Scientist: The target is an EVE domain-containing protein from Vibrio breoganii.

Target sequence: MPQFIDYVVNTNNFHRPQDEIDMVENKMFGAFCENSRKIDRINGGDTVFLYKKGKGIIAYGQATGIVEVKDRIRPENEELVVNGSHYQKFSKFTQLSNPLTPSQIKQVLGRYVAFNQTIFRLRSNEGEKIISFLEQGN

Starting binder: NRRIERRIYKIIEILYDILIKLLREILERQRRGSNSAEDRAAIERLKAIIRIVRRLIRILRRILKRLQQ

In silico complex, binder last:
């Protein structure tokens, strides 16, 4: 049986607000520059939670596993980073009405989760716990 | 101010797209390696345009910072 992994992907909103806008509007997730190839590790059917720094989880869904690559201008110095943006589309996408806060995530998972990485993996059943909580109308 | 901020962000994104195209054109001419007088002149014209685009981006970012204070 395939083993699916749950990921958290930062929307990059403090660094470049347009990155988050693109992710939500186009139902995709991405990573950039030195972290761009980390997107390539996410397989079709894996769950991805979009995390907005300062707010919480704002959307989630399943990855297509299909990587799209674009050039990027590094915002800090207007430098070209060839193929510096990697994206995947969601195959299923749910946007939350209100962000699920770090406090709420701690309550649901029974542990503190540090949201300080661009991309990271949740523990094996944690994505299911979050989705179950959200589906119960919370 | 929110409407102005949104318009400035949209302009910056357009300038980024232009900048990518200009920088890609320089890289392509350099990759071909012909080093003709035409290629050198084209690269210098592209560099001049790139300097203007970068200056505009920096000005717009400074304006955004003032609006967000």
């Amino acid at each position: 049986m395939p083993q699916f992994i749950d990921y958290v992907v930062n929307t990059n909103n403090f660094h470049r607000p347009q990155d988050e806008i693109d992710m939500v509007e186009n139902k995709m997730f991405g990573a950039f520059c030195e972290n761009s190839r980390k997107i390539d590790r996410i397989n079709g059917g894996d769950t991805v939670f979009l995390y907005k720094k300062g707010k919480g989880i704002i959307a989630y869904g399943q990855a297509t596993g299909i990587v799209e690559v674009k050039d990027r201008i590094r915002p800090e110095n207007e430098e070209l980073v060839v193929n510096g943006s990697h994206y995947q589309k969601f195959s299923k996408f749910t946007q939350l009405s209100n962000p699920l806060t770090p406090s709420q995530i701690k309550q649901v998972l029974g542990r503190y989760v540090a949201f300080n990485q661009t991309i990271f993996r949740l523990r094996s059943n944690e994505g299911e716990k979050i989705i179950s909580f959200l589906e119960q109308g919370n | 101010n929110r409407r102005i901020e949104r318009r400035i962000y949209k302009i910056i994104e357009i300038l980024y797209d232009i900048l990518i195209k200009l920088l890609r054109e320089i890289l392509e001419r350099q990759r071909r390696g012909s080093n003709s007088a035409e290629d050198r002149a084209a690269i210098e014209r592209l560099k001049a345009i790139i300097r203007i685009v970068r200056r505009l981006i920096r000005i717009l970012r400074r304006i955004l910072k003032r609006l967000q204070q």

All structures and outcomes here are computed, not measured.

The first variant is I11T, on the binder's first helix, where Ile11 has no steady contact with the target. What happens?

Colleague: It ranks about the same, so the starting design remains the template, the best so far and the base for the next swap. Thr11 makes no lasting contact either, which probably explains the indifference.

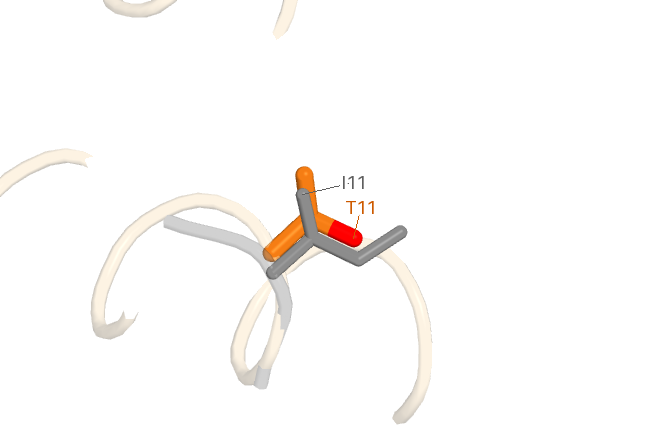
I11T, with the old side chain gray and the new one orange; target residues, blue in close-ups, are too distant to appear. Dashes in these pictures mark polar contacts in a single prediction; the text counts only contacts that most of the models share.

Scientist: In the same helix, Leu19 rests against the target's Ile73 and Glu78. What does L19I do?

Colleague: It ranks far worse and is dropped. The prediction cannot place this binder on the target with confidence, so there are no new contacts to read. Isoleucine branches closer to the backbone than leucine, which may spoil the fit.

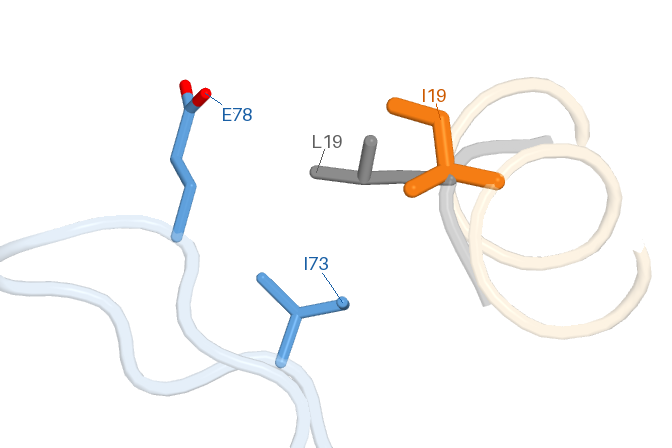
L19I beside target Ile73 and Glu78.

Scientist: And R61K, in the second helix? Arg61 lies against the target's Pro75 and hydrogen-bonds to its backbone.

Colleague: That ranks better and becomes the template. Lys61 keeps the backbone bond and adds a salt bridge to target Glu78, perhaps because the shorter side chain positions its charge more suitably. Elsewhere, binder Arg24 gains contact with target Val82, while binder Arg58 stops nestling against Glu78 but keeps its salt bridge.

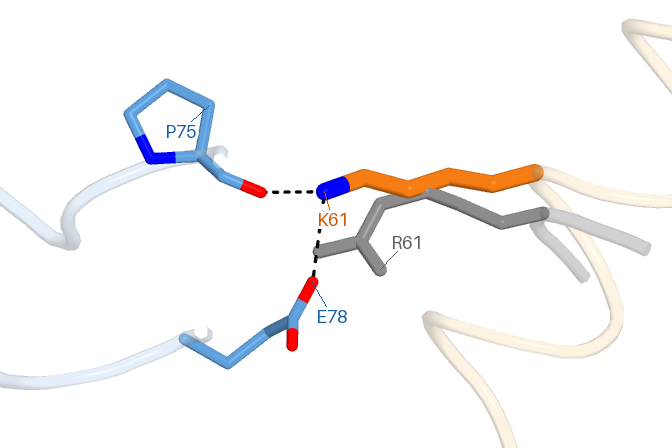
R61K with target Pro75 and Glu78.

Scientist: Arg24, on the first helix, now touches Val82 and forms a salt bridge with target Asp71. How does R24A fare?

Colleague: It is predicted to be severely damaging, so arginine stays. Ala24 holds no steady contact with the target. It has neither reach nor charge, and losing the pairing with Asp71 is the likely cost.

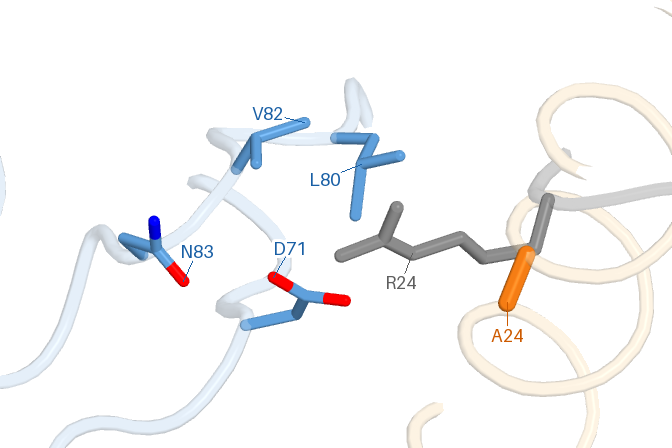
R24A with target Asp71, Leu80, Val82 and Asn83.

Scientist: A turn further along, Leu27 only grazes the target's Leu80 and Val82. What about L27A?

Colleague: The variant ranks worse and is set aside. Ala27 loses those light contacts, and binder Arg24 no longer rests on Val82. Leucine may be covering a hydrophobic edge while bracing its neighbour.

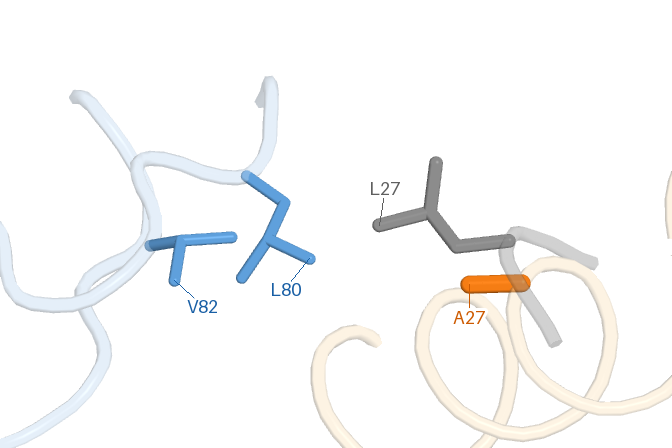
L27A near target Leu80 and Val82.

Scientist: Leu23, also in the first helix, leans on target Leu80. What comes of L23Y?

Colleague: This swap is predicted to be advantageous and joins R61K in the template. Tyr23 spans the target's strand residues Ile73, Glu79 and Leu80, and hydrogen-bonds to the backbone of Glu78. A broad ring tipped with a hydroxyl plausibly suits this mix of greasy surface and exposed backbone. Meanwhile, binder Arg54 moves its hydrogen bond from the backbone of Glu78 to that of target Asn77. The binder's Leu19 loses touch with Glu78, and its Arg24 with Val82.

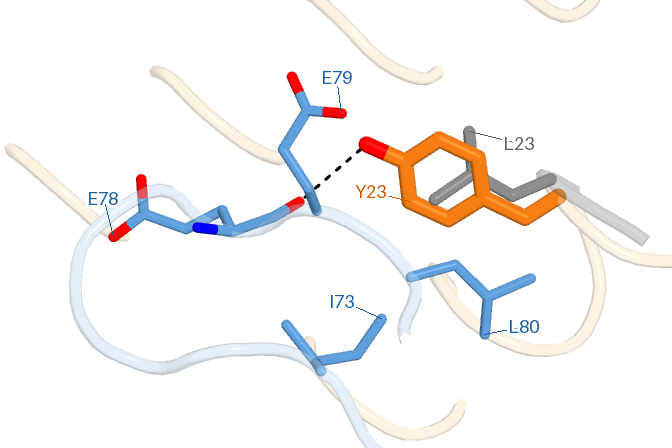
L23Y among target Ile73, Glu78, Glu79 and Leu80.

Scientist: N1D alters the loop at the binder's start, where Asn1 has no stable partner on the target. Does it matter?

Colleague: The ranking hardly moves, and the template is kept. Asp1 finds no partner either, so its charge is presumably too remote to count.

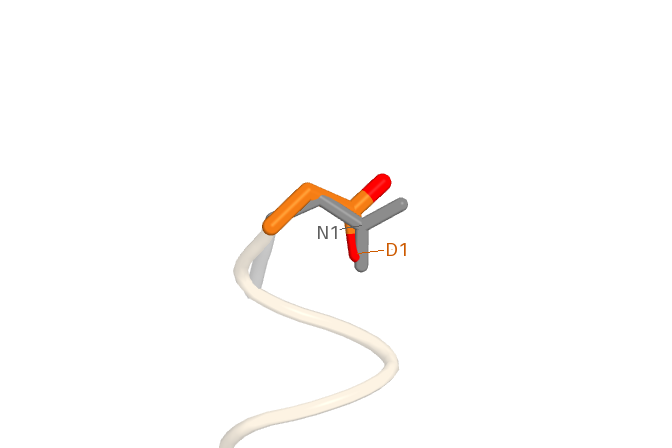
N1D, with no target residue near enough to show.

Scientist: What about V53I? Val53 sits in the second helix without any persistent target contact.

Colleague: It is predicted to be tolerated, with no gain to carry forward. Ile53 also stays off the target, so the extra carbon apparently adds nothing to the interface.

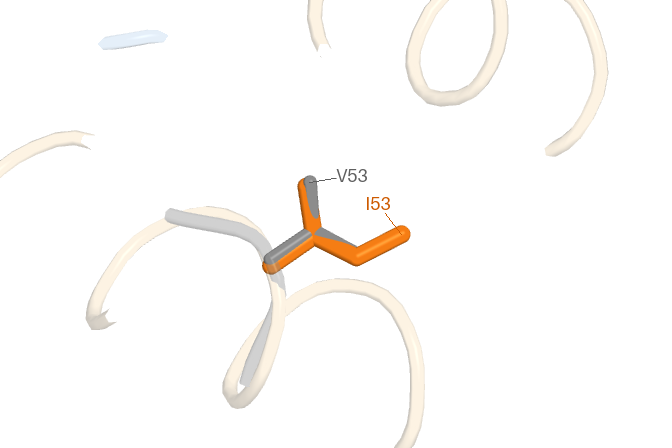
V53I, with no target residue within drawing range.

Scientist: On the current template, Leu19 contacts just target Ile73. How does L19I do here?

Colleague: It ranks far worse, and leucine is retained. This time Ile19 is seen touching Ile73, so the contacts don't explain the drop. Its different shape or lower preference for helices could be responsible.

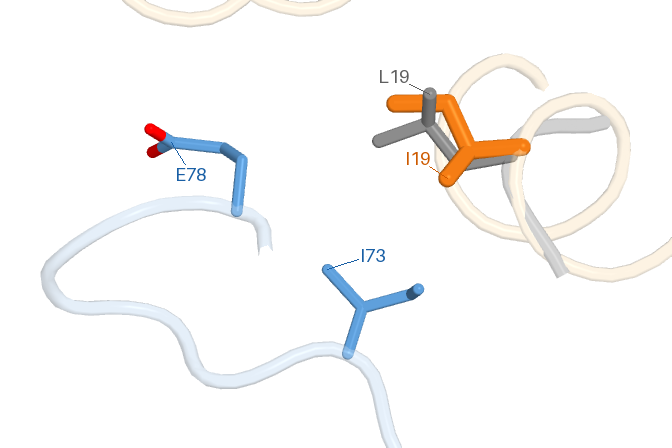
L19I on the Tyr23 template, with target Ile73 and Glu78.

Scientist: And L19F, putting an aromatic ring where leucine meets Ile73?

Colleague: That is predicted to be highly damaging and is not kept. Phe19 reaches target Ile73 and Glu78, but binder Tyr23 loses its contacts with Ile73 and Glu79 and its bond to the Glu78 backbone. Binder Arg54 bonds to that backbone again. The ring seems to crowd the tyrosine one turn away.

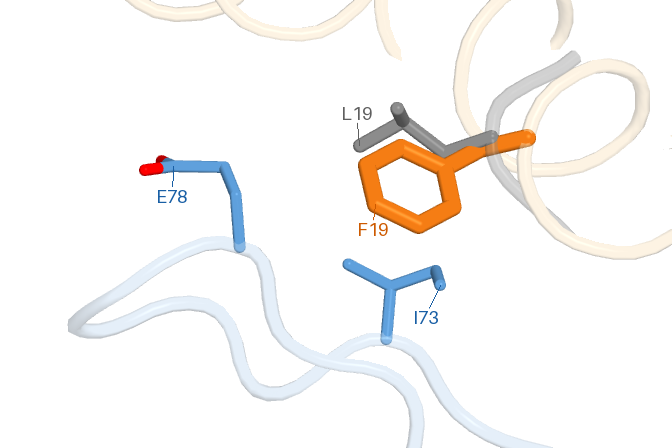
L19F beside target Ile73 and Glu78.

Scientist: Binder Lys61 bonds to the target's Pro75 backbone and pairs with Glu78. What is the result of K61D?

Colleague: It ranks worse, leaving lysine in place. Asp61 loses both interactions and brings a negative charge near Glu78, which probably repels it.

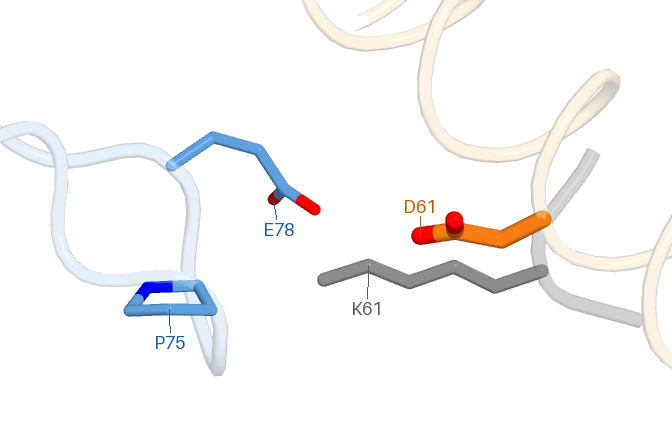
K61D with target Pro75 and Glu78.

Scientist: Ile57, in the second helix, sits against target Glu78. How does I57F compare?

Colleague: It ranks about level with the template, which stands. Phe57 still touches Glu78. Binder Leu19 regains contact with that glutamate, while binder Arg58 loses its salt bridge to it. These shifts may cancel, or each may matter little.

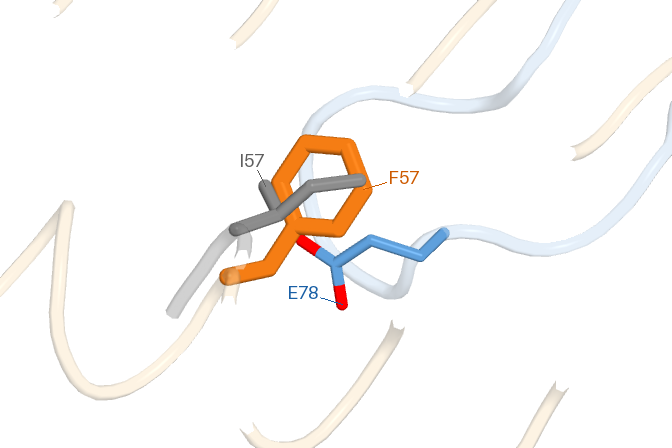
I57F next to target Glu78.

Scientist: Back on the first helix, Glu13 forms a salt bridge with target Arg16 and touches target Gln18. What does E13I bring?

Colleague: The swap is predicted to be damaging, so glutamate remains. Ile13 still meets Gln18 but cannot pair with the arginine. Binder Tyr16 picks up contact with target Arg16, apparently too little to replace the salt bridge.

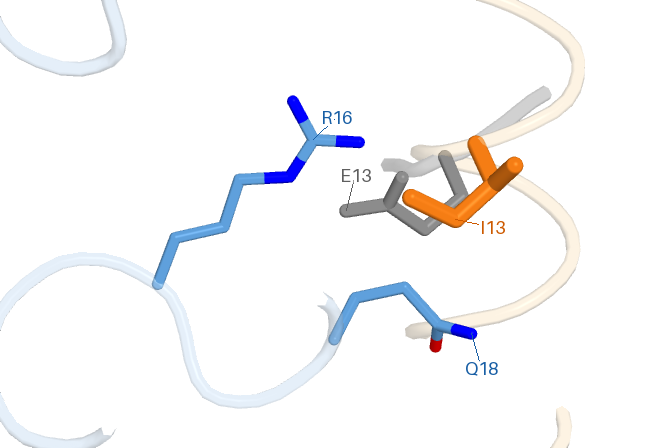
E13I with target Arg16 and Gln18.

Scientist: K61Q puts a neutral amide where lysine engages target Pro75 and Glu78. Where does it land?

Colleague: It ranks worse than the template and is discarded. Gln61 merely brushes those residues, without the hydrogen bond or salt bridge. Since neutral and negative replacements both fall short, the positive charge itself seems useful.

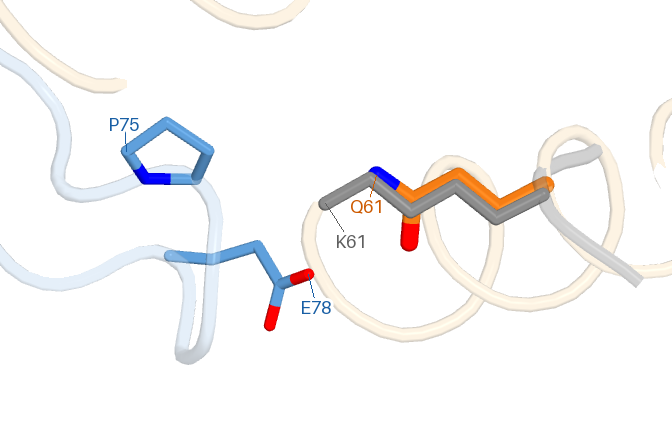
K61Q near target Pro75 and Glu78.

Scientist: The binder's Tyr16, in the first helix, lies on target Ile73. What happens with Y16V?

Colleague: It is predicted to be damaging, and tyrosine stays. Val16 still touches Ile73, and binder Leu19 regains target Glu78, so the contacts offer no clear cause. Valine may cover less surface or support the helix less well.

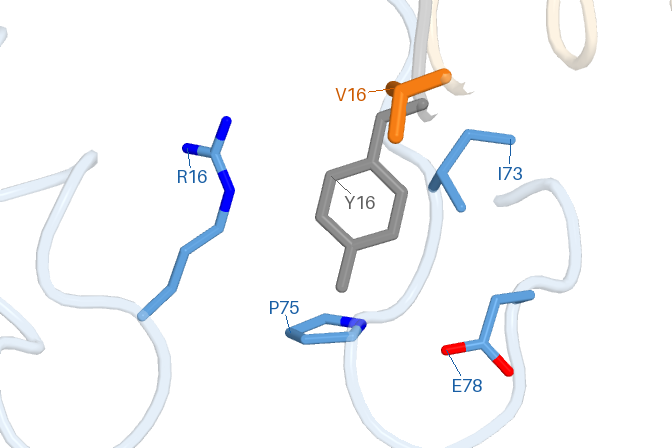
Y16V with target Arg16, Ile73, Pro75 and Glu78.

Scientist: What about L19N, a polar side chain of similar size where leucine touches target Ile73?

Colleague: That variant ranks far worse and goes no further. Asn19 scarcely reaches Ile73. Binder Tyr23 loses its bond to the target's Glu78 backbone, and binder Arg54 switches back from Asn77 to Glu78. An amide probably suits this hydrophobic spot poorly, though the isoleucine and phenylalanine results suggest that shape matters too.

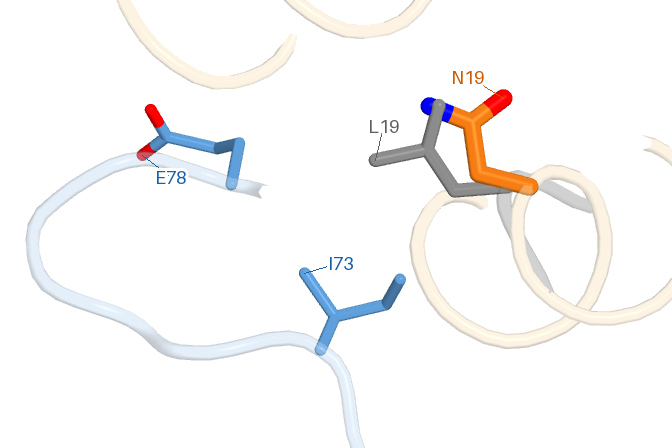
L19N beside target Ile73 and Glu78.

Scientist: Arg58, in the second helix, makes a salt bridge with target Glu78. How does R58Q turn out?

Colleague: It is predicted to be tolerated, ranking about the same, and the template is unchanged. Gln58 hydrogen-bonds to Glu78 instead. That may suffice because binder Lys61 still supplies a positive partner.

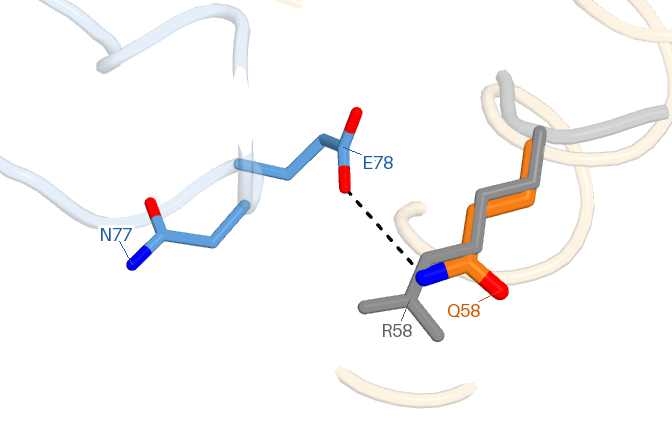
R58Q with target Asn77 and Glu78.

Scientist: Which design is best overall?

Colleague: The one carrying R61K and L23Y. It ranks far better than the start, and its interface is predicted with confidence.

Final binder: NRRIERRIYKIIEILYDILIKLYREILERQRRGSNSAEDRAAIERLKAIIRIVRRLIRILKRILKRLQQ

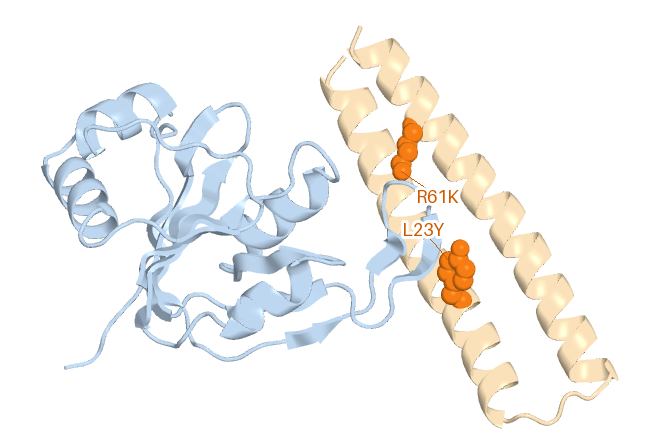
The final complex, with the target pale blue, the binder pale orange and the side chains changed by L23Y and R61K as orange spheres.

Scientist: So what does this target want from a binder?

Colleague: The predictions favor a closely fitted hydrophobic face over the target's Ile73 and Leu80. The binder provides it with Tyr16, Leu19, Ile20 and Tyr23, which also hydrogen-bonds to the target backbone, while Leu27 helps at the edge. Binder Tyr9 touches target Pro17, but neither it nor Ile20 is varied, so their preferences are unknown.

Around that face, they favor complementary charges: binder Arg24 for target Asp71, binder Glu13 for target Arg16, and lysine at binder position 61 for target Glu78 and the Pro75 backbone. The binder's Arg54, Ile57 and Arg58 also surround Glu78, with phenylalanine tolerated at 57 and glutamine at 58.

They argue most strongly against replacing binder Leu19 with a beta-branched, aromatic or polar residue, or cutting Arg24 back to alanine. They also disfavor shrinking Tyr16 or Leu27, removing the charge at 13, and making 61 neutral or acidic. The swaps away from the interface, at binder positions 1, 11 and 53, offer no predicted gain.